# A nanobody against a DUF2764 domain-containing protein

The target was a DUF2764 domain-containing protein from an Omnitrophica bacterium.

Target sequence: MDKYYYFVAQLPALEFGQNTYITREYFLSQAQTWLGRRDFSLLLEADINNFSFGETKKALKEYREFEFNLRKGISLLRKPAGHAASEGKTDFLKQVVTQGSPLDIEKRLLEIRWKFIEEKEAGHYFDLEFLILYFLKLQILEVLFTFNKEKGTVVFDKFCEISIGVNI

Starting nanobody, numbered sequentially along the chain: EVQLVESGGGLVQPGGSLRLSCAASGYTYSILVEGWYRQAPGKGREFVAAIVSYELTLYADSVKGRFTISRDNSKNTVYLQMNSLRAEDTAVYYCAAEDTDFLLLLYWGQGTQVTVSS

Predicted complex (target, then binder):
Amino acid sequence: MDKYYYFVAQLPALEFGQNTYITREYFLSQAQTWLGRRDFSLLLEADINNFSFGETKKALKEYREFEFNLRKGISLLRKPAGHAASEGKTDFLKQVVTQGSPLDIEKRLLEIRWKFIEEKEAGHYFDLEFLILYFLKLQILEVLFTFNKEKGTVVFDKFCEISIGVNI
Amino acid sequence: EVQLVESGGGLVQPGGSLRLSCAASGYTYSILVEGWYRQAPGKGREFVAAIVSYELTLYADSVKGRFTISRDNSKNTVYLQMNSLRAEDTAVYYCAAEDTDFLLLLYWGQGTQVTVSS
């Protein structure tokens, strides 16, 4: 059910690799205003690093399964010779995690997550599941820009960008 | 259950082009990675190209700029457009796919011969 038309209409479109003026804190403060208590609690369960099983929306459950499987697949590629004999069975994933620089690989893994989320957006326009997926994408951007700013005071630079955006 | 059927191989002159197709059936879930490997006589299997999550492409260095992988989601078919073909591209080309489970679900086609010679 499309309960959140007005809230969603105010959100900027997110693009992979582009900085955004919307912060996690701003998004959640706005979401708390628009969402009922139950829905806001469900939104807070959306975390790109959380695999805990619990009641949640289908889209978040599917993302957690995808994330678990992705990490499991990568872990199996790094196992010692005991299961290294599985060569050829995970060969494409091996290419995904070995081509390019370490930075290229991490960005590619973030982009894979982004594309999976975009696939799950189909059929969700102004509902809670869209907001959950939007929040996951916002978290991917946070990681991406922390990644790109790993030198020096990345957190400080991020806060400075947020302050400039808020003043506008 | 999952079946991959390659087509489009053949004999071509150096500098020519071929398009390989891989029609897939029997998938029940999203495929994470689809792509192509090749094997020349007396050589091991070599990675050629992959498409990840229906959009992200990876290529072996030896084919970058000459080969293009793409997907038609409505036909559940992956294509490999091979341009500027060279004699060293001669091989049996295999389509392969891996679903979202990342464990033991790697599927192979039967292979299609590509021969590049004068």
């Amino acid at each position: 059910m499309d309960k959140y038309y007005y809230f969603v209409a105010q959100l900027p479109a997110l693009e992979f690799g582009q900085n955004t003026y919307i912060t996690r804190e701003y998004f959640l403060s706005q979401a708390q205003t628009w969402l009922g208590r139950r829905d806001f609690s469900l939104l807070l369960e959306a975390d790109i690093n959380n695999f805990s099983f619990g009641e949640t929306k289908k889209a978040l459950k599917e993302y957690r399964e995808f994330e678990f499987n992705l990490r499991k697949g990568i872990s199996l590629l790094r196992k010692p010779a005991g299961h290294a004999a599985s060569e050829g069975k995970t060969d494409f994933l091996k290419q995904v995690v070995t081509q390019g620089s370490p930075l290229d690989i991490e960005k590619r893994l973030l982009e894979i997550r982004w594309k999976f989320i975009e696939e799950k957006e189909a059929g969700h326009y102004f509902d809670l599941e869209f907001l959950i997926l939007y929040f996951l994408k916002l978290q991917i951007l946070e990681v991406l820009f922390t990644f790109n700013k790993e030198k020096g005071t990345v957190v400080f630079d991020k806060f400075c960008e947020i302050s400039i955006g808020v003043n506008i | 259950e999952v079946q991959l059927v390659e087509s489009g191989g053949g004999l071509v002159q150096p500098g020519g082009s071929l398009r390989l197709s891989c029609a897939a059936s029997g998938y029940t879930y999203s495929i994470l990675v689809e792509g192509w490997y090749r094997q020349a006589p007396g050589k091991g299997r070599e990675f050629v190209a992959a498409i990840v999550s229906y959009e992200l492409t990876l290529y072996a260095d030896s084919v970058k700029g000459r080969f293009t992988i793409s997907r038609d989601n409505s036909k559940n078919t992956v294509y490999l457009q091979m341009n500027s073909l060279r004699a060293e591209d001669t091989a049996v080309y295999y389509c392969a796919a891996e679903d979202t489970d990342f464990l033991l679900l790697l599927y192979w086609g039967q292979g299609t011969q590509v021969t590049v010679s004068s």

All structures and outcomes here were computed rather than measured, with each effect judged by comparing predicted interfaces.

## The CDR3 loop

The first round changed the nanobody's Asp101, which only grazed the target's Asn69, to Leu. Predicted binding was essentially unchanged, and the mutation was not kept. The leucine lay against the target's Phe66, but the binder's Leu103 lost contact with Lys72, so the gain and loss may have cancelled.

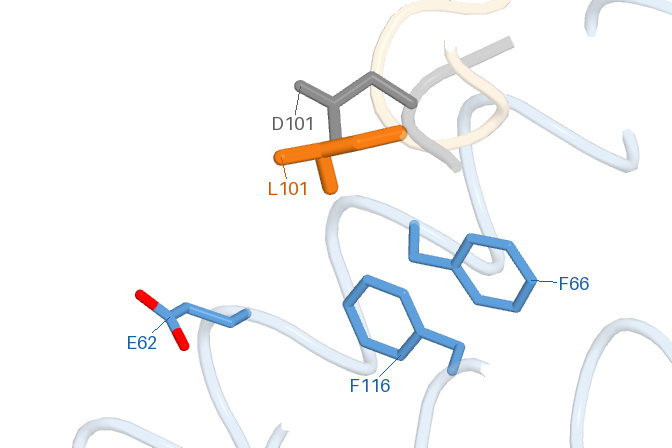
Asp101 to Leu near the target's Glu62, Phe66 and Phe116, with the old binder overlaid on the new pose, the old side chain gray, the new one orange and target residues blue. These views use one predicted model apiece and draw its polar contacts as dashes; the discussion ignores those that don't recur across predictions.

Next came Phe102 to Asn, replacing a ring that rested on the target's Leu70 and Leu93. This variant underperformed the starting design in silico and could not be placed reliably on the target. A small polar amide was probably a poor substitute for an aromatic ring against these leucines.

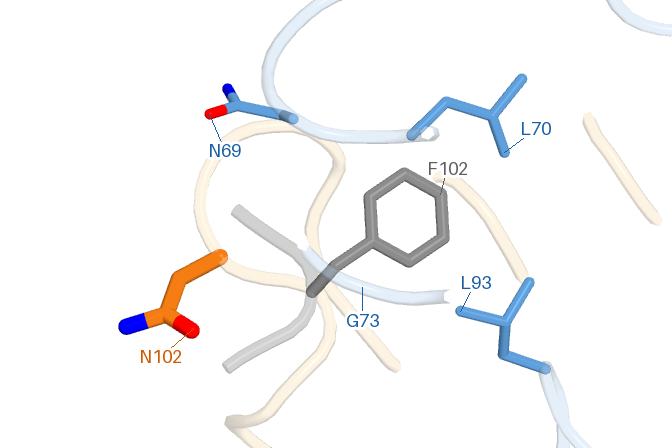
Phe102 to Asn, overlaid on the earlier pose, with the target's Asn69, Leu70, Gly73 and Leu93.

## CDR2 beside the target's Gln95 and Val96

The binder's Leu58 sat against Gln95, Val96 and Arg108 of the target. With Leu58 changed to Phe, the nanobody was predicted to bind more weakly. Its pose was uncertain, but the larger, rigid ring may not have fitted the space.

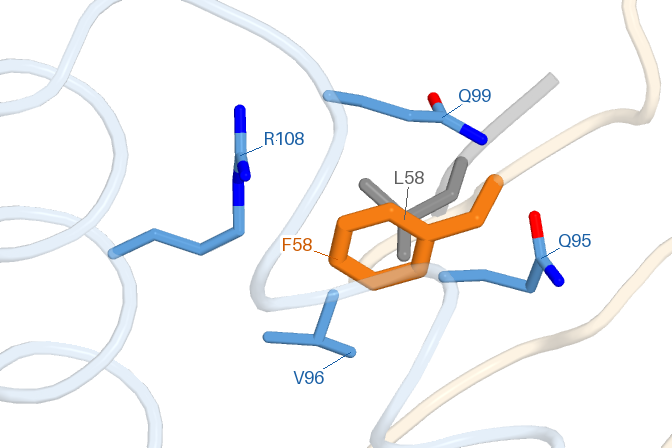
Leu58 to Phe among the target's Gln95, Val96, Gln99 and Arg108.

The following round tried Leu58 to Ile at the same site. It too underperformed, again without a dependable pose. Isoleucine matches leucine in size and is also hydrophobic, but it branches nearer the backbone, which suggested that shape mattered here.

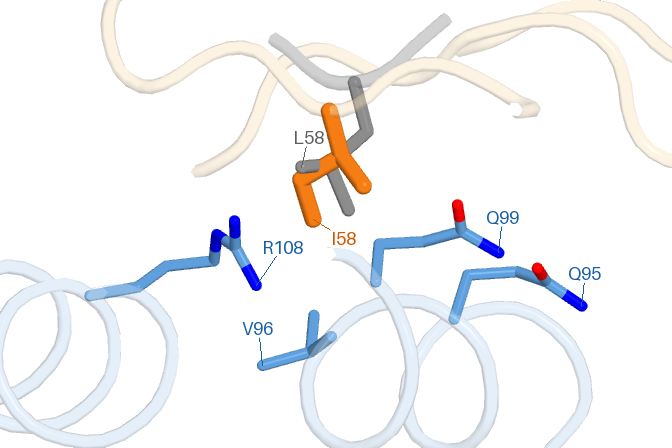
Leu58 to Ile with the target's Gln95, Val96, Gln99 and Arg108.

## Around the target's Phe92

Ala96 to Met lengthened a CDR3 side chain that touched the target's Phe92. Predicted binding weakened, and no clear binding arrangement emerged. The binder's Val33, Tyr37, Phe47 and Ala50 already surrounded that ring, so there was probably little room for methionine.

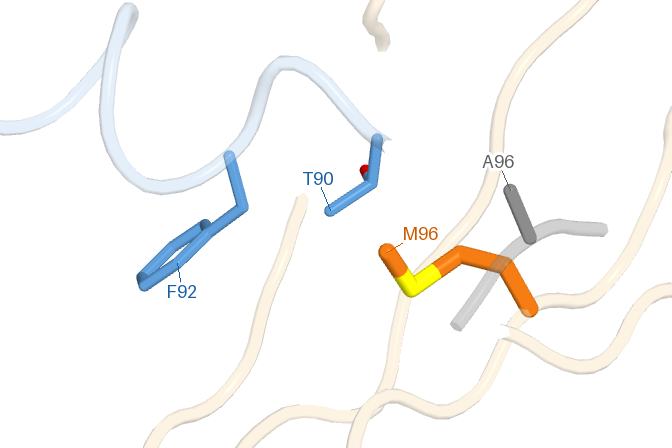
Ala96 to Met beside the target's Thr90 and Phe92.

Ala97 to Pro and Phe102 to Lys were then made together. The alanine had brushed the target's Phe92, while the phenylalanine had covered Leu70 and Leu93. The pair underperformed in silico and left the pose in doubt. Proline could have distorted the base of CDR3, and lysine could have brought charge to a hydrophobic patch, but their effects could not be separated.

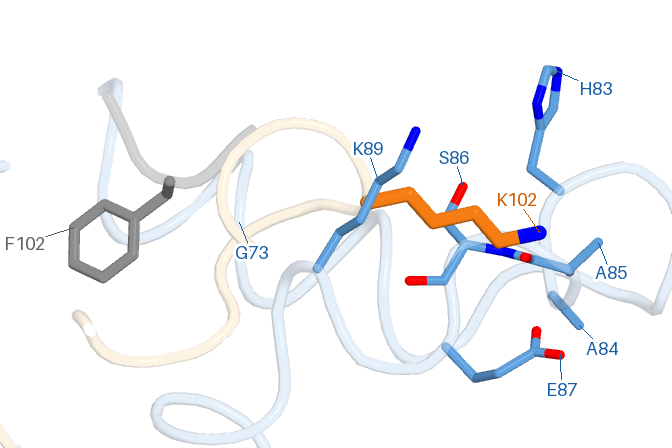
Phe102 to Lys, overlaid on the earlier pose, with the target's Gly73, His83 through Glu87, and Lys89.

## Between the target's Val96 and Ile112

In CDR2, Val52 touched the target's Ile112. Mutating Val52 to Ile gave a nanobody that was predicted to bind more tightly, and this became the best design so far. Isoleucine kept the Ile112 contact and also reached Val96, while the binder's Tyr29 came to rest against Glu119. The extra carbon probably filled a small hydrophobic gap.

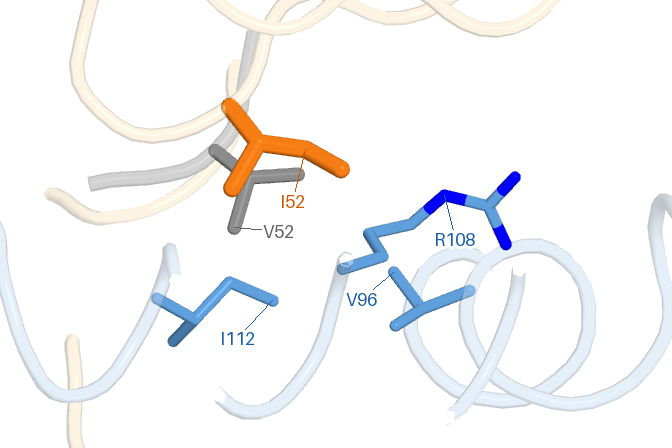
Val52 to Ile with the target's Val96, Arg108 and Ile112.

In that design, Leu58 touched the target's Gln99 as well as Gln95, Val96 and Arg108. Leu58 to Thr was tried there and underperformed by a wide margin, with no trustworthy pose. Threonine is shorter, partly polar and branched near the backbone, and probably could not cover the same surface.

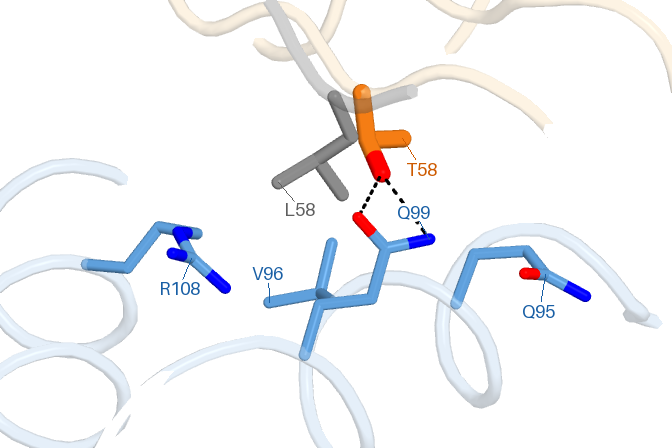
Leu58 to Thr with the target's Gln95, Val96, Gln99 and Arg108.

## The target's Phe66 and Phe116

The next round combined Leu32 to Phe in CDR1 with Thr100 to Ser in CDR3. The old residues had made only glancing contact, leucine with the target's Ile112 and threonine with Phe66. The double mutant outperformed the best design so far in silico, and both mutations were carried forward.

Phe32 nestled against the target's Phe66, Ile112, Phe116 and Glu119, and Ser100 met Phe116. The binder's Ser53 gained a hydrogen bond to Glu119, and its Leu56 and Phe102 touched Ile112, although Tyr29 left Glu119, Leu56 left Glu111 and Leu58 left Gln99. A ring plausibly suited this largely aromatic patch, but neither mutation was tested alone.

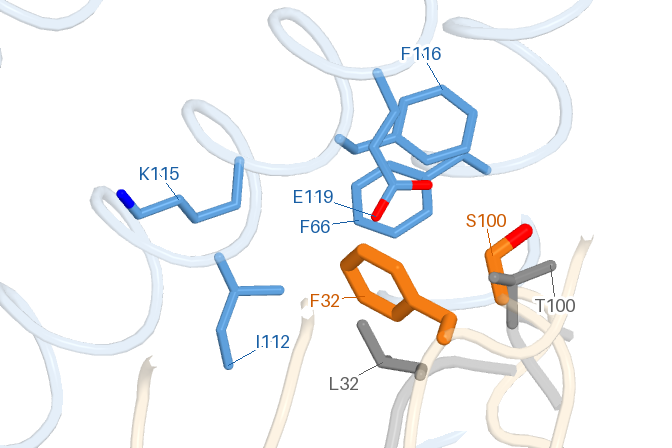
Leu32 to Phe and Thr100 to Ser with the target's Phe66, Ile112, Lys115, Phe116 and Glu119.

Phe32 to Met was then paired with Phe102 to Leu, removing both the ring in that patch and the one touching the target's Leu70, Leu93 and Ile112. The variant was predicted to bind much more weakly. Met32 found no lasting contact, and Leu102 retained only Leu70. The Ser53 hydrogen bond disappeared, as did the contacts of Ser100 with Phe116 and Leu103 with Lys72. Aliphatic chains apparently could not replace the broad faces of the rings, though the share of each mutation was unknown.

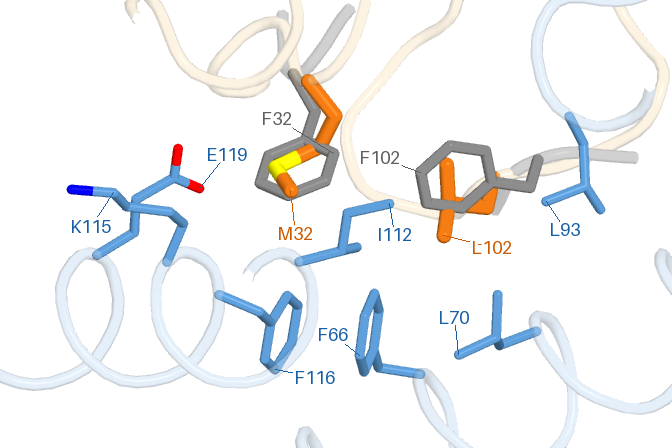
Phe32 to Met and Phe102 to Leu with the target's Phe66, Leu70, Leu93, Ile112, Lys115, Phe116 and Glu119.

## The flanks of the interface

Another round made Leu58 to Lys together with Leu103 to Arg. Leu58 had lain against the target's Gln95, Val96 and Arg108, and Leu103 against Asn69, Lys72 and Gly73. This combination severely underperformed in silico, and its placement was unresolved. Each mutation put a positive charge near one on the target, so repulsion, lost hydrophobic contact or both may have contributed.

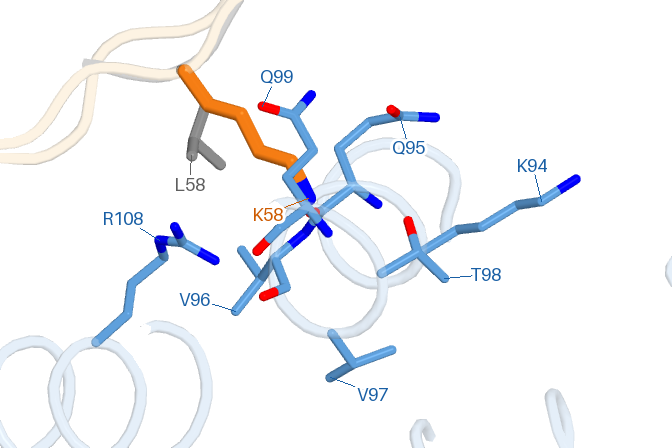
Leu58 to Lys, overlaid on the earlier pose, with the target's Lys94 through Gln99 and Arg108.

Leu106 to Ser altered a CDR3 residue that had no persistent contact with the target. The mutant was predicted to bind more tightly and became the best design so far. Serine tucked against the target's Lys89 and Thr90, hydrogen bonding to both the backbone and side chain of Thr90.

Nearby, the binder's Glu98 formed a salt bridge with Lys89, and Trp108 met Gly88. Farther away, Leu56 regained Glu111, while Phe102 left Ile112 and Leu103 left Asn69. A small hydroxyl-bearing side chain probably let this polar target loop approach more closely than leucine had allowed.

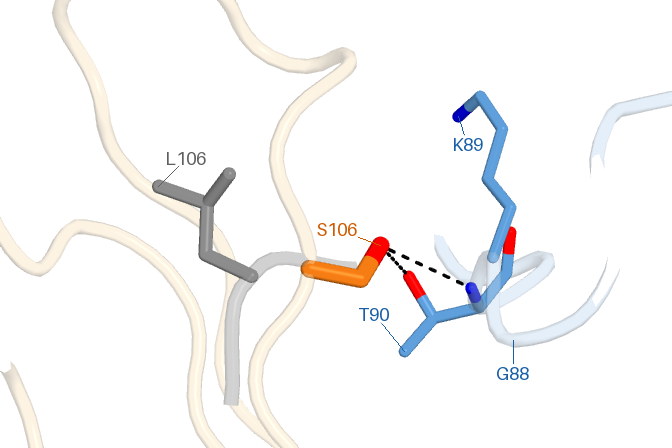
Leu106 to Ser beside the target's Gly88, Lys89 and Thr90.

## CDR2 along the target's helices

The binder's Ser53 touched the target's Lys115 and hydrogen bonded to Glu119. Changing Ser53 to Val made no appreciable difference to predicted binding, so serine stayed. Valine kept the Lys115 contact but lost the hydrogen bond, and contacts of Phe32 with Phe116 and Glu119 and of Ser100 with Phe116 also lapsed. New ones may have compensated: Tyr54 met Glu119, Leu56 met Lys115, and Ser100 made a backbone hydrogen bond with Asn69.

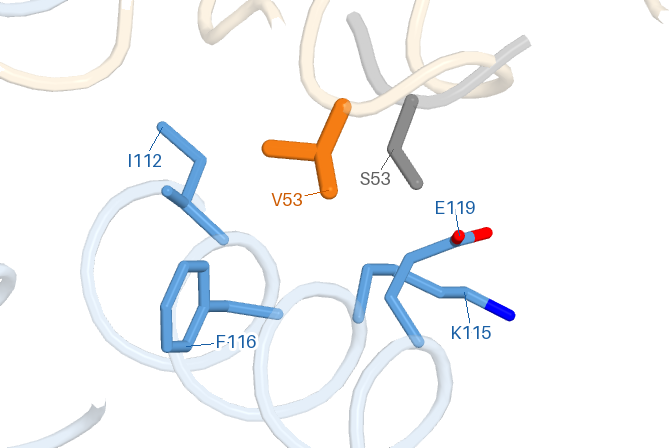
Ser53 to Val with the target's Ile112, Lys115, Phe116 and Glu119.

Glu55 to Arg reversed the charge of a binder residue that formed a salt bridge with the target's Lys115. It underperformed the best design so far in silico. Arginine still touched Lys115, but now set like charges side by side, the likeliest cause of the decline. The binder's Leu56 also shifted from Glu111 to Arg108, and Leu103 regained Asn69.

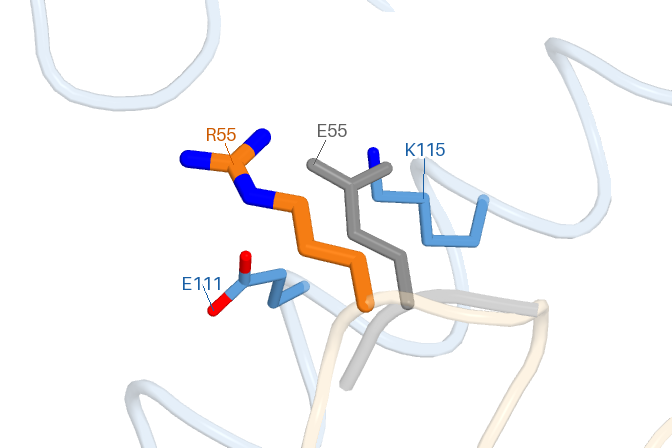
Glu55 to Arg near the target's Glu111 and Lys115.

Leu58 to Val shortened the side chain lying against the target's Gln95, Val96, Gln99 and Arg108. Predicted binding fell sharply. Valine reached only Gln95, and the binder's Tyr37 lost its contact with Thr90. Together with the other substitutions here, this suggested that the site needed both the reach and the shape of leucine.

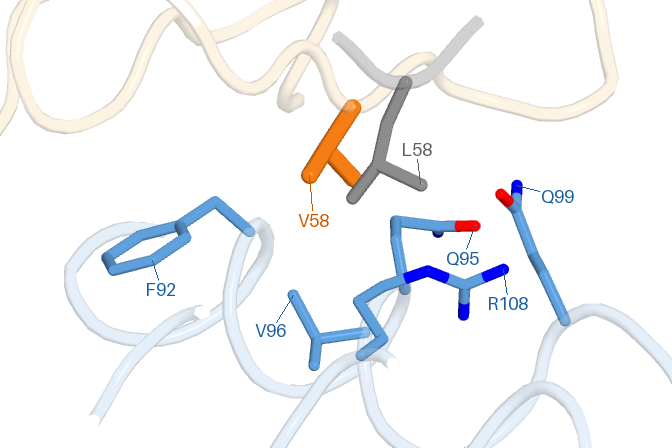
Leu58 to Val with the target's Phe92, Gln95, Val96, Gln99 and Arg108.

## The complex as a whole

The best design overall carried Leu32 to Phe, Val52 to Ile, Thr100 to Ser and Leu106 to Ser. It far outperformed the starting nanobody in silico, although its interface was predicted with only moderate confidence.

Final sequence: EVQLVESGGGLVQPGGSLRLSCAASGYTYSIFVEGWYRQAPGKGREFVAAIISYELTLYADSVKGRFTISRDNSKNTVYLQMNSLRAEDTAVYYCAAEDSDFLLLSYWGQGTQVTVSS

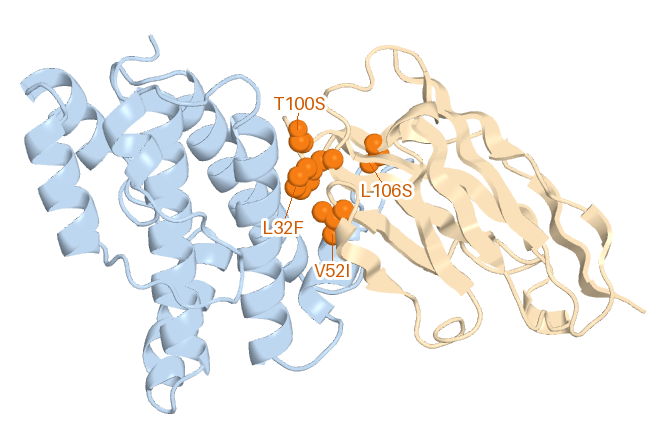
The final complex, with the target pale blue, the binder pale orange and side chains that differ from the start as orange spheres.

## What the target wants from a binder

The predictions favored a close hydrophobic fit around the target's Phe92, supplied by the binder's Val33, Tyr37, Phe47, Ala50 and a small Ala96. They favored isoleucine at binder position 52 against Ile112, and leucine at 58 against Gln95, Val96, Gln99 and Arg108. Phe32 and Ser100 were favored as a pair at the patch around the target's Phe116. Keeping Phe102 was also preferred, although it made no steady contact in the final model.

Toward the edges, the predictions favored polar partners: the binder's Ser106 for the target's Thr90, Glu98 for Lys89, and Glu55 for Lys115. Binder positions 53 and 101 each tolerated a hydrophobic replacement without benefit. The changes to avoid, on this computed evidence, were extra bulk at 96, a positive charge at 55, loss of the rings at 32 and 102 together, a small polar residue at 102, and every tested departure from Leu58.